The target is the CRISPR-associated protein Cas2.

Target sequence: MKMNTILISYDLRAPGKDYPKLKSHLESYGNWAKPLESVWLIRTALTAVQVRDAAKNNVDQNDKIFAVDITSKESAWNNLSNDVSQWIQSNWK

Starting binder sequence: NEELTEEEKMETMVVLYRQFLNIYKSKNGDAEAAMKQFKKQYGDLDVFEEVFEKAAKEIAKAKGGEEEVIARLEKLLKKAIAKLKKLQNQ

Computed backbone of the complex, before any changes:
């Protein structure tokens, strides 16, 4: 019913490789930012549980996924790109 | 009190079509199991019923088993992606 801001992070068994299936999946949300190599911020109507469930289908069974709803929580950052910084400022509450 | 825009609704629907396709494949084409899991995981979303009904219709039309269901669901997903792109470009 409302939009959430979900942080999702992962630890994949093949470090240093992009998982094109997971990347395509996360990009398909349409409103996202990628502040760190293994961290995405997603603006979505889905809950953290639902985002985790969706991402789980795009990784191997031993890959680690963590998702949390950070809507309207305090945030701070250092040395992020202007695009990501603007995204956070626009999509946080 | 906040409602989703048409673009936000379509974004959510694209995610749900993709999720149903993934669940269907993970259940090896067991449509009943896939529909039960899909409803359990996503049934609280406002756009759920539309996605669920369209997926169920495509499954009911398929005469060629799992491979045809997958192809039909992929077409639904492509149509939803195309609609989303039009909304984003308006």
């Amino acid at each position: 019913m409302k939009m959430n801001t979900i942080l999702i992070s992962y630890d994949l068994r093949a470090p240093g490789k992009d998982y094109p299936k997971l990347k395509s999946h996360l990009e398909s949300y349409g409103n996202w930012a990628k502040p760190l190599e293994s961290v995405w911020l997603i603006r979505t109507a889905l809950t953290a549980v639902q985002v985790r469930d969706a991402a789980k289908n795009n990784v191997d069974q031993n890959d680690k996924i963590f998702a949390v709803d950070i809507t309207s929580k305090e945030s701070a950052w250092n040395n992020l790109s202007n695009d990501v910084s603007q995204w956070i400022q626009s999509n946080w509450k | 009190n906040e409602e989703l825009t048409e673009e936000e609704k379509m974004e959510t629907m694209v995610v749900l079509y993709r999720q149903f396709l993934n669940i269907y494949k993970s259940k090896n084409g067991d449509a009943e199991a896939a529909m039960k899991q899909f409803k359990k995981q996503y049934g609280d979303l406002d756009v759920f019923e539309e996605v669920f009904e369209k997926a169920a219709k495509e499954i009911a039309k398929a005469k060629g088993g799992e491979e045809e269901v997958i192809a039909r669901l992929e077409k639904l997903l492509k149509k939803a992606i195309a609609k989303l792109k039009k909304l984003q470009n308006q």

All structures and binding effects described here are predicted by computation rather than measured in a laboratory.

## Mutant 1

What does Q to P at position 19 do? The binder's Q19, in its first helix, rests against target A54.

Prediction: The modelled interface deteriorates, and no reliable pose emerges. Proline lacks a backbone amide hydrogen and probably disrupts the helix.

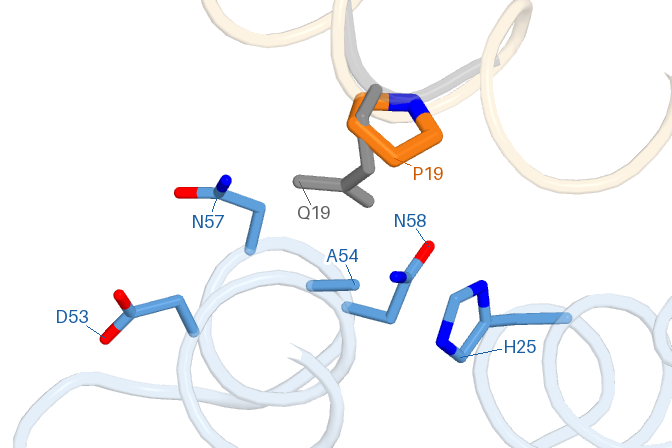
Q to P at position 19 near target A54 and N57, with the old side chain gray, the new one orange and target residues blue. Each close-up shows one of several predicted models, with close polar atoms joined by dashes; a bond that most other predictions lack is treated as absent in the text.

## Mutant 2

How does L to Y at position 45 fare? This binder loop leucine nestles against target A45, L46 and Q50.

Prediction: Binding is expected to weaken, and the binder cannot be placed with confidence. Tyrosine may be too bulky for this spot.

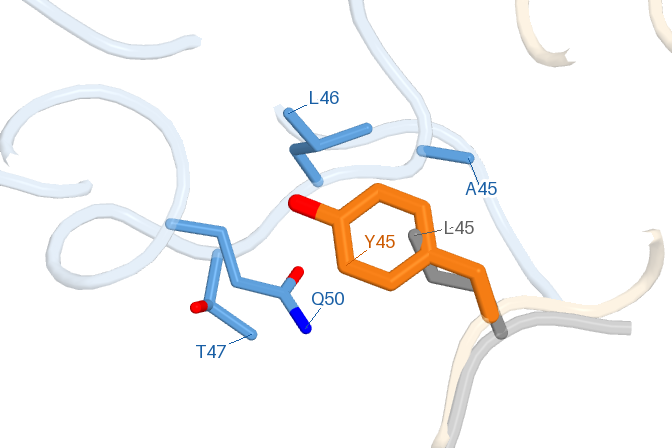
L to Y at position 45, overlaid on the parent's pose, near target A45, L46 and Q50.

## Mutant 3

What about Q to T at position 19, where the binder's glutamine meets target A54?

Prediction: The modelled interface improves, making this the parent sequence. T19 only grazes target A54 and N57, but binder Y42 gains a hydrogen bond to the backbone of target Q50, and binder L45 reaches target M1. A shorter side chain may let neighbors settle closer.

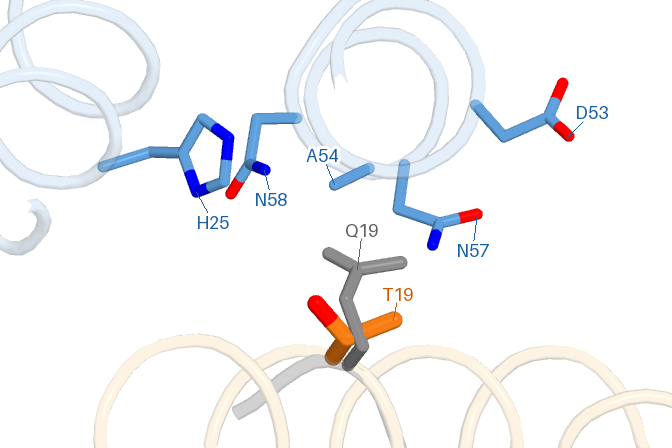
Q to T at position 19 near target D53, A54 and N57.

## Mutant 4

What follows from L to W at position 4 with V to E at position 14? The binder's loop residue L4 lies against target M1, K2, M3 and A45, while its helical V14 skims target S28.

Prediction: Modelled binding weakens sharply, with no dependable pose. Either the large ring or the new charge could be responsible.

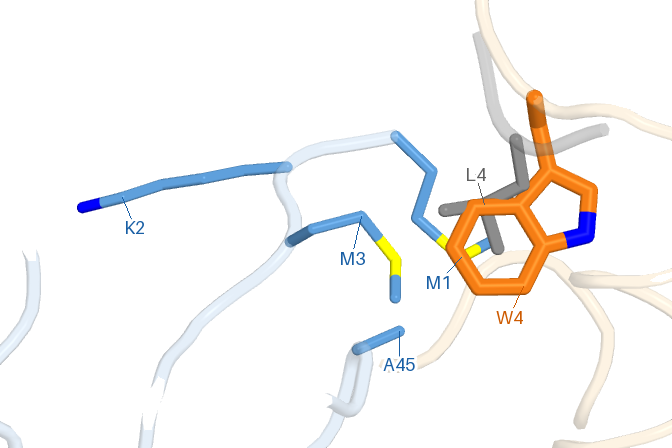
L to W at position 4 near target M1, K2, M3 and A45.

## Mutant 5

What is the effect of Y to R at position 42? Y42, in the binder's second helix, leans on target Q50 and hydrogen-bonds to the backbone of Q50 and A54.

Prediction: The modelled interface deteriorates severely, leaving no credible pose. A flexible, charged chain probably cannot substitute for a flat ring against the target helix.

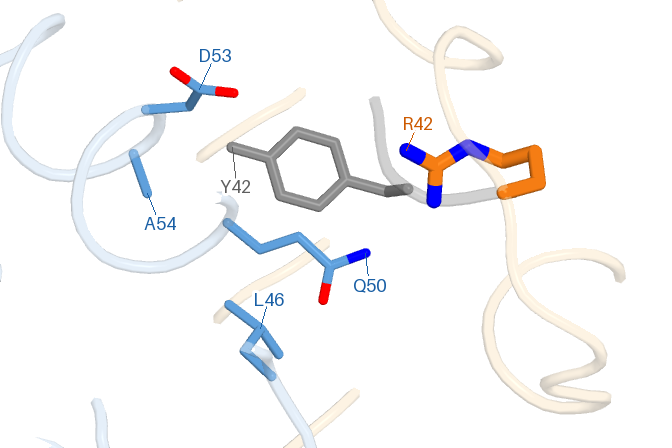
Y to R at position 42, overlaid on the parent's pose, near target Q50 and A54.

## Mutant 6

How do V to W at position 15 and D to T at position 44 fare together? The binder's helical V15 touches target Y29, and its loop residue D44 hydrogen-bonds to target Q50.

Prediction: The pair is predicted to weaken binding. T44 keeps the bond, and W15 reaches target L46 and A54 as well as Y29. However, binder R18, N22 and Q41 lose interactions with target S28, N57 and D53, respectively. The tryptophan may wedge the surfaces apart, though it is not tried alone.

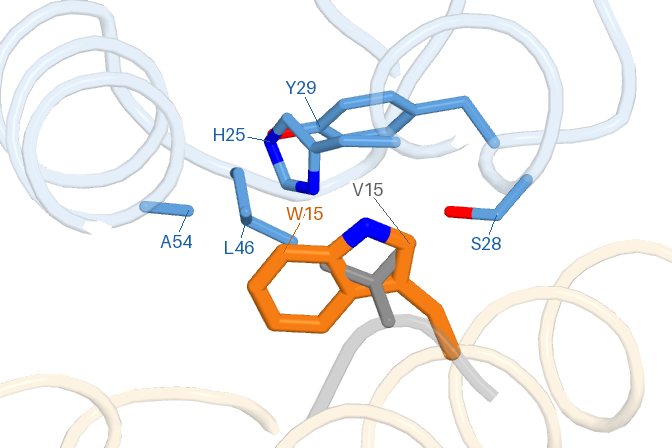
V to W at position 15 near target Y29, L46 and A54.

## Mutant 7

What happens with E to P at position 2 and V to E at position 14? The binder's loop residue E2 shares a backbone-to-backbone hydrogen bond with target M1, and its V14 brushes target S28.

Prediction: Computed binding is much weaker, and the pose is uncertain. E14 also appears in mutant 4, which casts suspicion on it without isolating it.

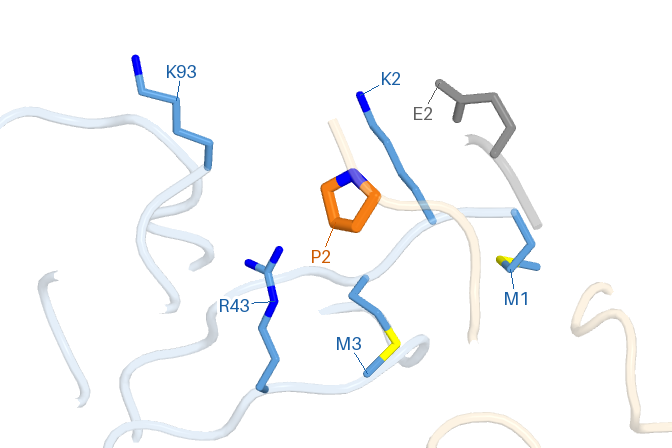
E to P at position 2, overlaid on the parent's pose, near target M1, K2 and M3.

## Mutant 8

What does E to R at position 11 bring? E11, in the binder's first helix, makes only glancing contact with target M3, Y29 and N31.

Prediction: The replacement is predicted to strengthen binding and joins the parent sequence. R11 lies against target G30 and hydrogen-bonds to its backbone, although binder E2 loses its bond to target M1 and binder N22 leaves target N57. Arginine can probably donate a hydrogen bond to an exposed carbonyl, which glutamate cannot.

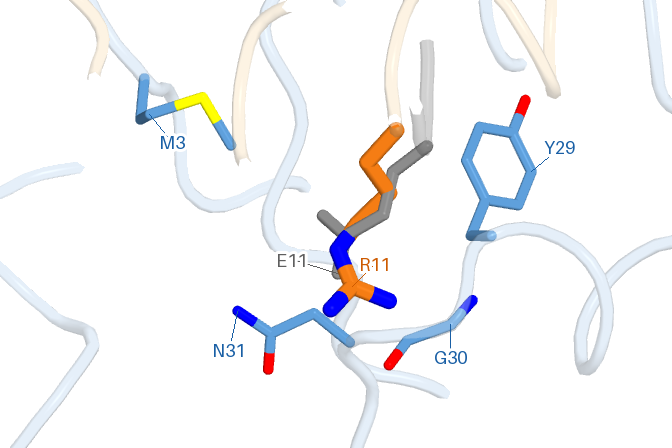
E to R at position 11 near target Y29, G30 and N31.

## Mutant 9

What comes of E to Y at position 2 with L to Y at position 45? Binder E2 now just grazes target M1 and K2, while binder L45 sits against target A45, L46 and Q50.

Prediction: The modelled interface deteriorates greatly, with no trustworthy pose. Y45 is unfavorable alone in mutant 2, so it probably contributes.

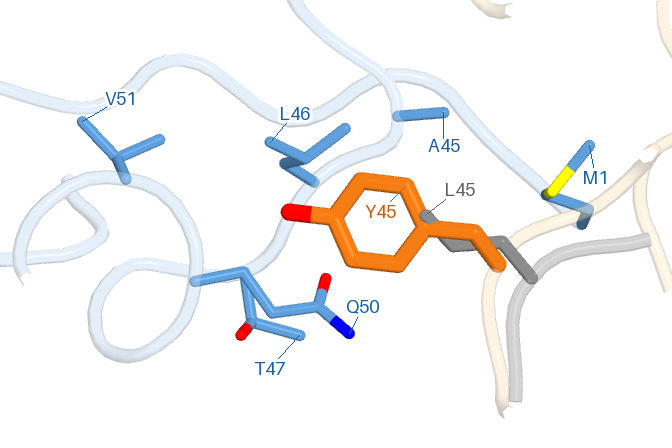
L to Y at position 45, overlaid on the parent's pose, near target A45, L46 and Q50.

## Mutant 10

How about L to V at position 4 and D to V at position 46? Both are binder loop residues: L4 covers target M1, K2 and M3, and D46 touches M1.

Prediction: Weaker binding is expected. Neither valine keeps a lasting hold on the target, and binder V15 loses contact with target L46. Valine may be too short to reach the target's N-terminus from these positions.

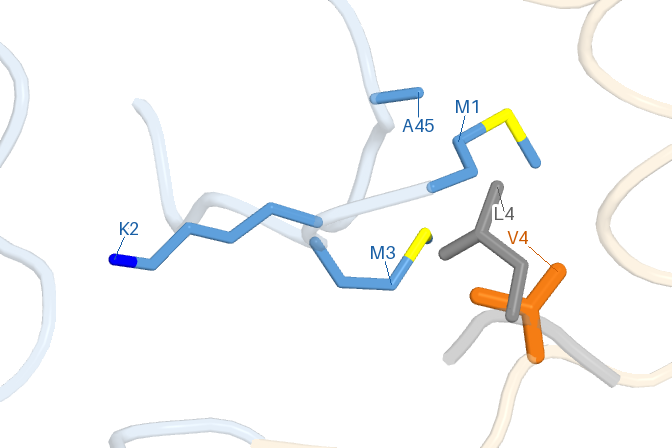
L to V at position 4 near target M1, K2 and M3.

## Mutant 11

What does R to Q at position 11 do? The binder's arginine rests on target G30 and bonds to its backbone.

Prediction: The modelled interface holds about level, and the parent sequence keeps R11. Q11 hydrogen-bonds to the backbone of target Y29 instead, suggesting that a long donor matters more than positive charge.

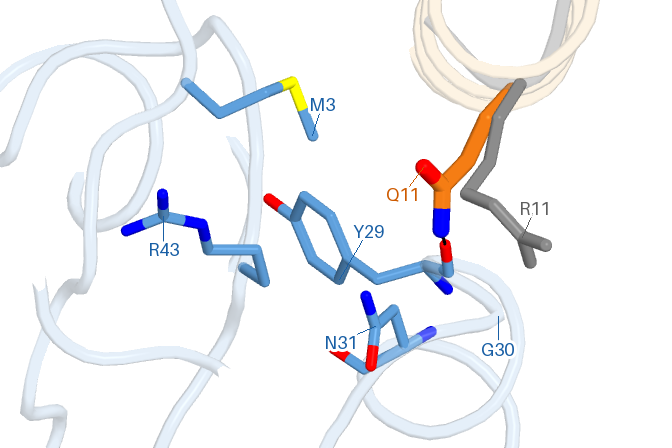
R to Q at position 11 near target Y29 and G30.

## Mutant 12

What results from T to L at position 19 with L to Y at position 45? Binder T19 lightly touches target A54, and binder L45 meets target A45, L46 and Q50.

Prediction: Modelled binding drops steeply, and no convincing pose appears. With the unfavorable Y45 present, L19 cannot be judged separately.

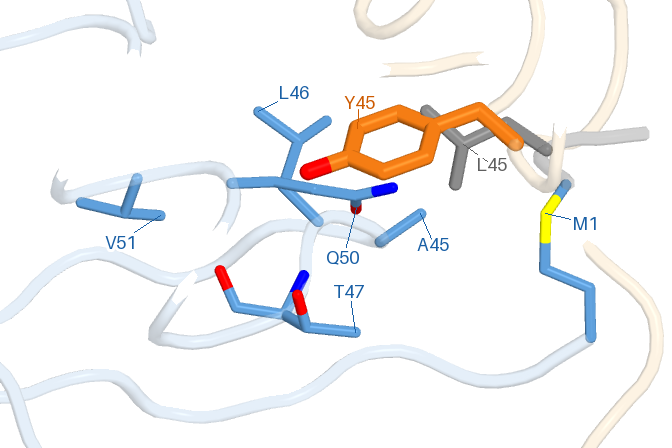
L to Y at position 45, overlaid on the parent's pose, near target L46 and Q50.

## Mutant 13

How do L to I at position 4 and Y to Q at position 42 fare? Binder L4 contacts target M1, K2 and M3. Binder Y42 rests on target L46 and Q50 and bonds to the backbone of Q50 and A54.

Prediction: The modelled interface deteriorates badly, without a reliable pose. Losing the ring would echo mutant 5, but I4 may share responsibility.

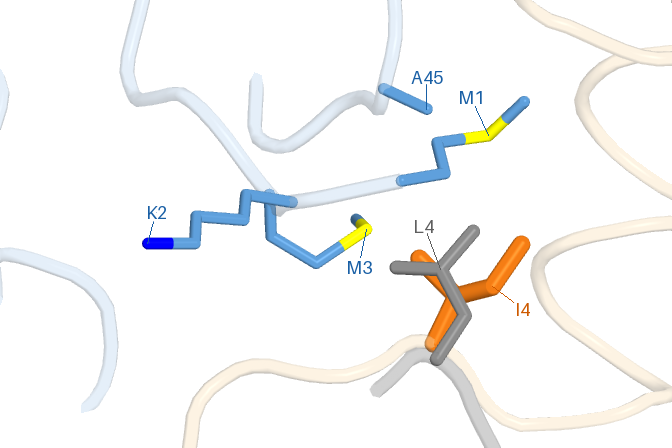
L to I at position 4 near target M1, K2 and M3.

## Mutant 14

What about S to N at position 26 with Y to F at position 42? S26, in the binder's first helix, has no lasting target contact. Binder Y42 has its contacts with target L46, Q50 and A54, including the backbone bonds.

Prediction: The modelled interface improves, and both replacements enter the parent sequence. N26 hydrogen-bonds to the backbone of target N57, and F42 lies across target Q50, D53 and A54. Binder T19 settles on target A54 and binder N22 bonds to target N58, while binder V15 leaves target L46 and binder Q41 loses its bond to target D53. The hydroxyl at position 42 seems dispensable, though neither replacement earns sole credit.

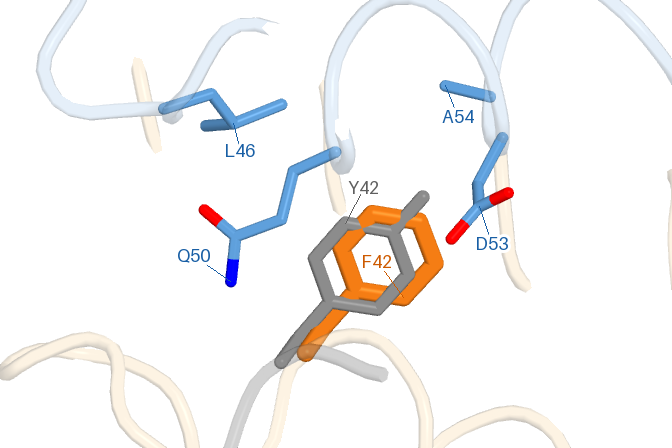
Y to F at position 42 near target Q50, D53 and A54.

## Mutant 15

What follows from L to Y at position 4 and R to N at position 11? Here binder L4 touches target M1 and M3, and binder R11 touches target G30 and N31.

Prediction: Together they are predicted to weaken binding. Y4 adds target A45, and binder N22 and N26 gain interactions with target N57, but N11 touches only target Y29. Asparagine may be too short for the G30 loop, although Y4 could also carry a cost.

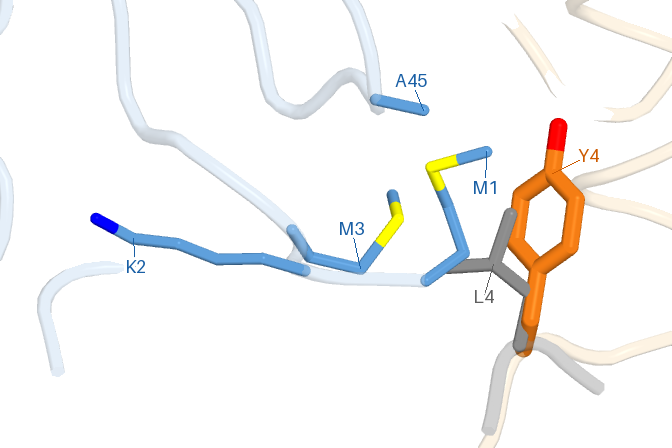
L to Y at position 4 near target M1, M3 and A45.

## Mutant 16

What is the effect of R to I at position 11, where the binder's arginine lies along target G30 and N31?

Prediction: The modelled interface deteriorates. I11 contacts only target Y29. Shorter and nonpolar, it probably lacks the reach and hydrogen-bonding ability that arginine and glutamine offer.

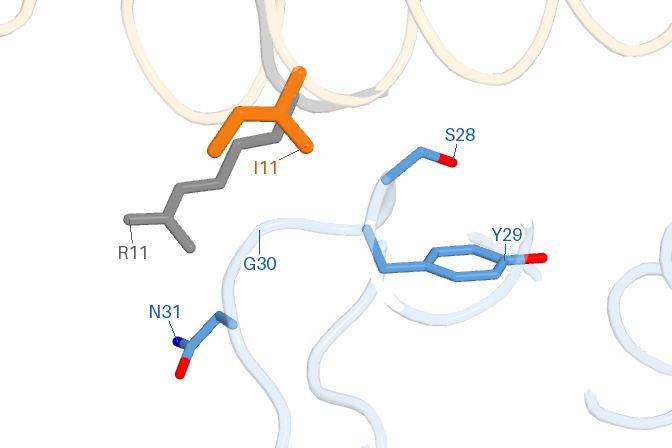
R to I at position 11 near target Y29, G30 and N31.

## Mutant 17

What happens with T to Q at position 19? The binder's threonine now sits against target A54.

Prediction: Restoring glutamine is expected to weaken binding. Q19 keeps the A54 contact and adds a hydrogen bond to target N57, but binder R11 loses target N31. As in mutant 3, the compact residue seems to suit the overall fit.

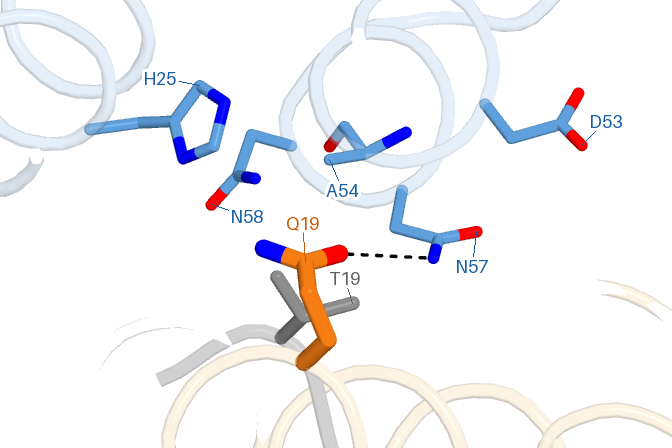
T to Q at position 19 near target A54 and N57.

## Mutant 18

How does Q to R at position 41 fare? Q41, in the binder's second helix, touches target D53 and bonds through its own backbone to target Q50.

Prediction: Computed binding weakens. R41 keeps the backbone bond and forms a salt bridge with target D53, so the contacts do not explain the decline.

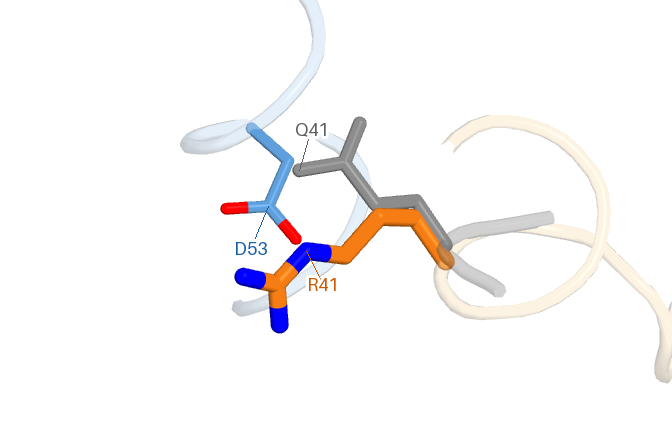
Q to R at position 41 near target D53.

## Mutant 19

What do Q to S at position 41 and I to K at position 81 do? Binder Q41 meets target Q50 and D53, while I81, in the binder's fourth helix, has no stable target contact.

Prediction: The modelled interface improves, and both replacements are kept. S41 retains the old contacts and adds a hydrogen bond to target D53, while K81 stays off the interface. Binder R18 shifts from target S28 to S24, and binder L45 loses target A45. A short donor plausibly suits D53, but an indirect effect of K81 cannot be excluded.

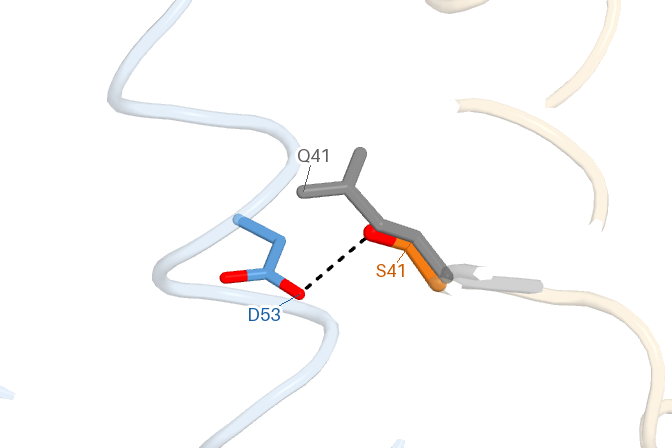
Q to S at position 41 near target D53.

## What Cas2 wants from a binder

The best design is mutant 19, which carries R11, T19, N26, S41, F42 and K81 and is predicted to bind far more strongly than the starting sequence, in a confidently modelled pose.

Final binder sequence: NEELTEEEKMRTMVVLYRTFLNIYKNKNGDAEAAMKQFKKSFGDLDVFEEVFEKAAKEIAKAKGGEEEVIARLEKLLKKAKAKLKKLQNQ

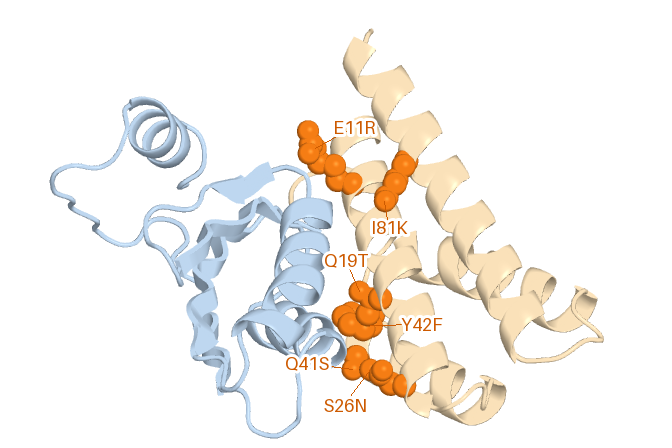
The final complex, with the target pale blue, the binder pale orange and side chains that differ from the start as orange spheres.

Against the target helix bearing Q50, D53 and A54, the predictions favor an aromatic ring at binder position 42, leucine at 45 and compact threonine at 19. They also favor polar partners: binder S41 for target D53, D44 for Q50, N22 for N58 and N26 for the backbone of N57, though none is tested in isolation.

Near target Y29 and G30, they favor a long hydrogen-bond donor, arginine or glutamine, at binder position 11, with V15 beside it and R18 against target S24 and H25. Binder L4, E8 and D46 hold the target's N-terminus, and no mutant replacing L4 improves on its parent.

The predictions disfavor proline or glutamine at binder position 19, isoleucine at 11, arginine at 41 or 42 and tyrosine at 45. Glutamate at 14 and tryptophan at 15 are suspect, but appear only alongside other replacements. An added hydrogen bond or salt bridge does not by itself ensure a better modelled interface.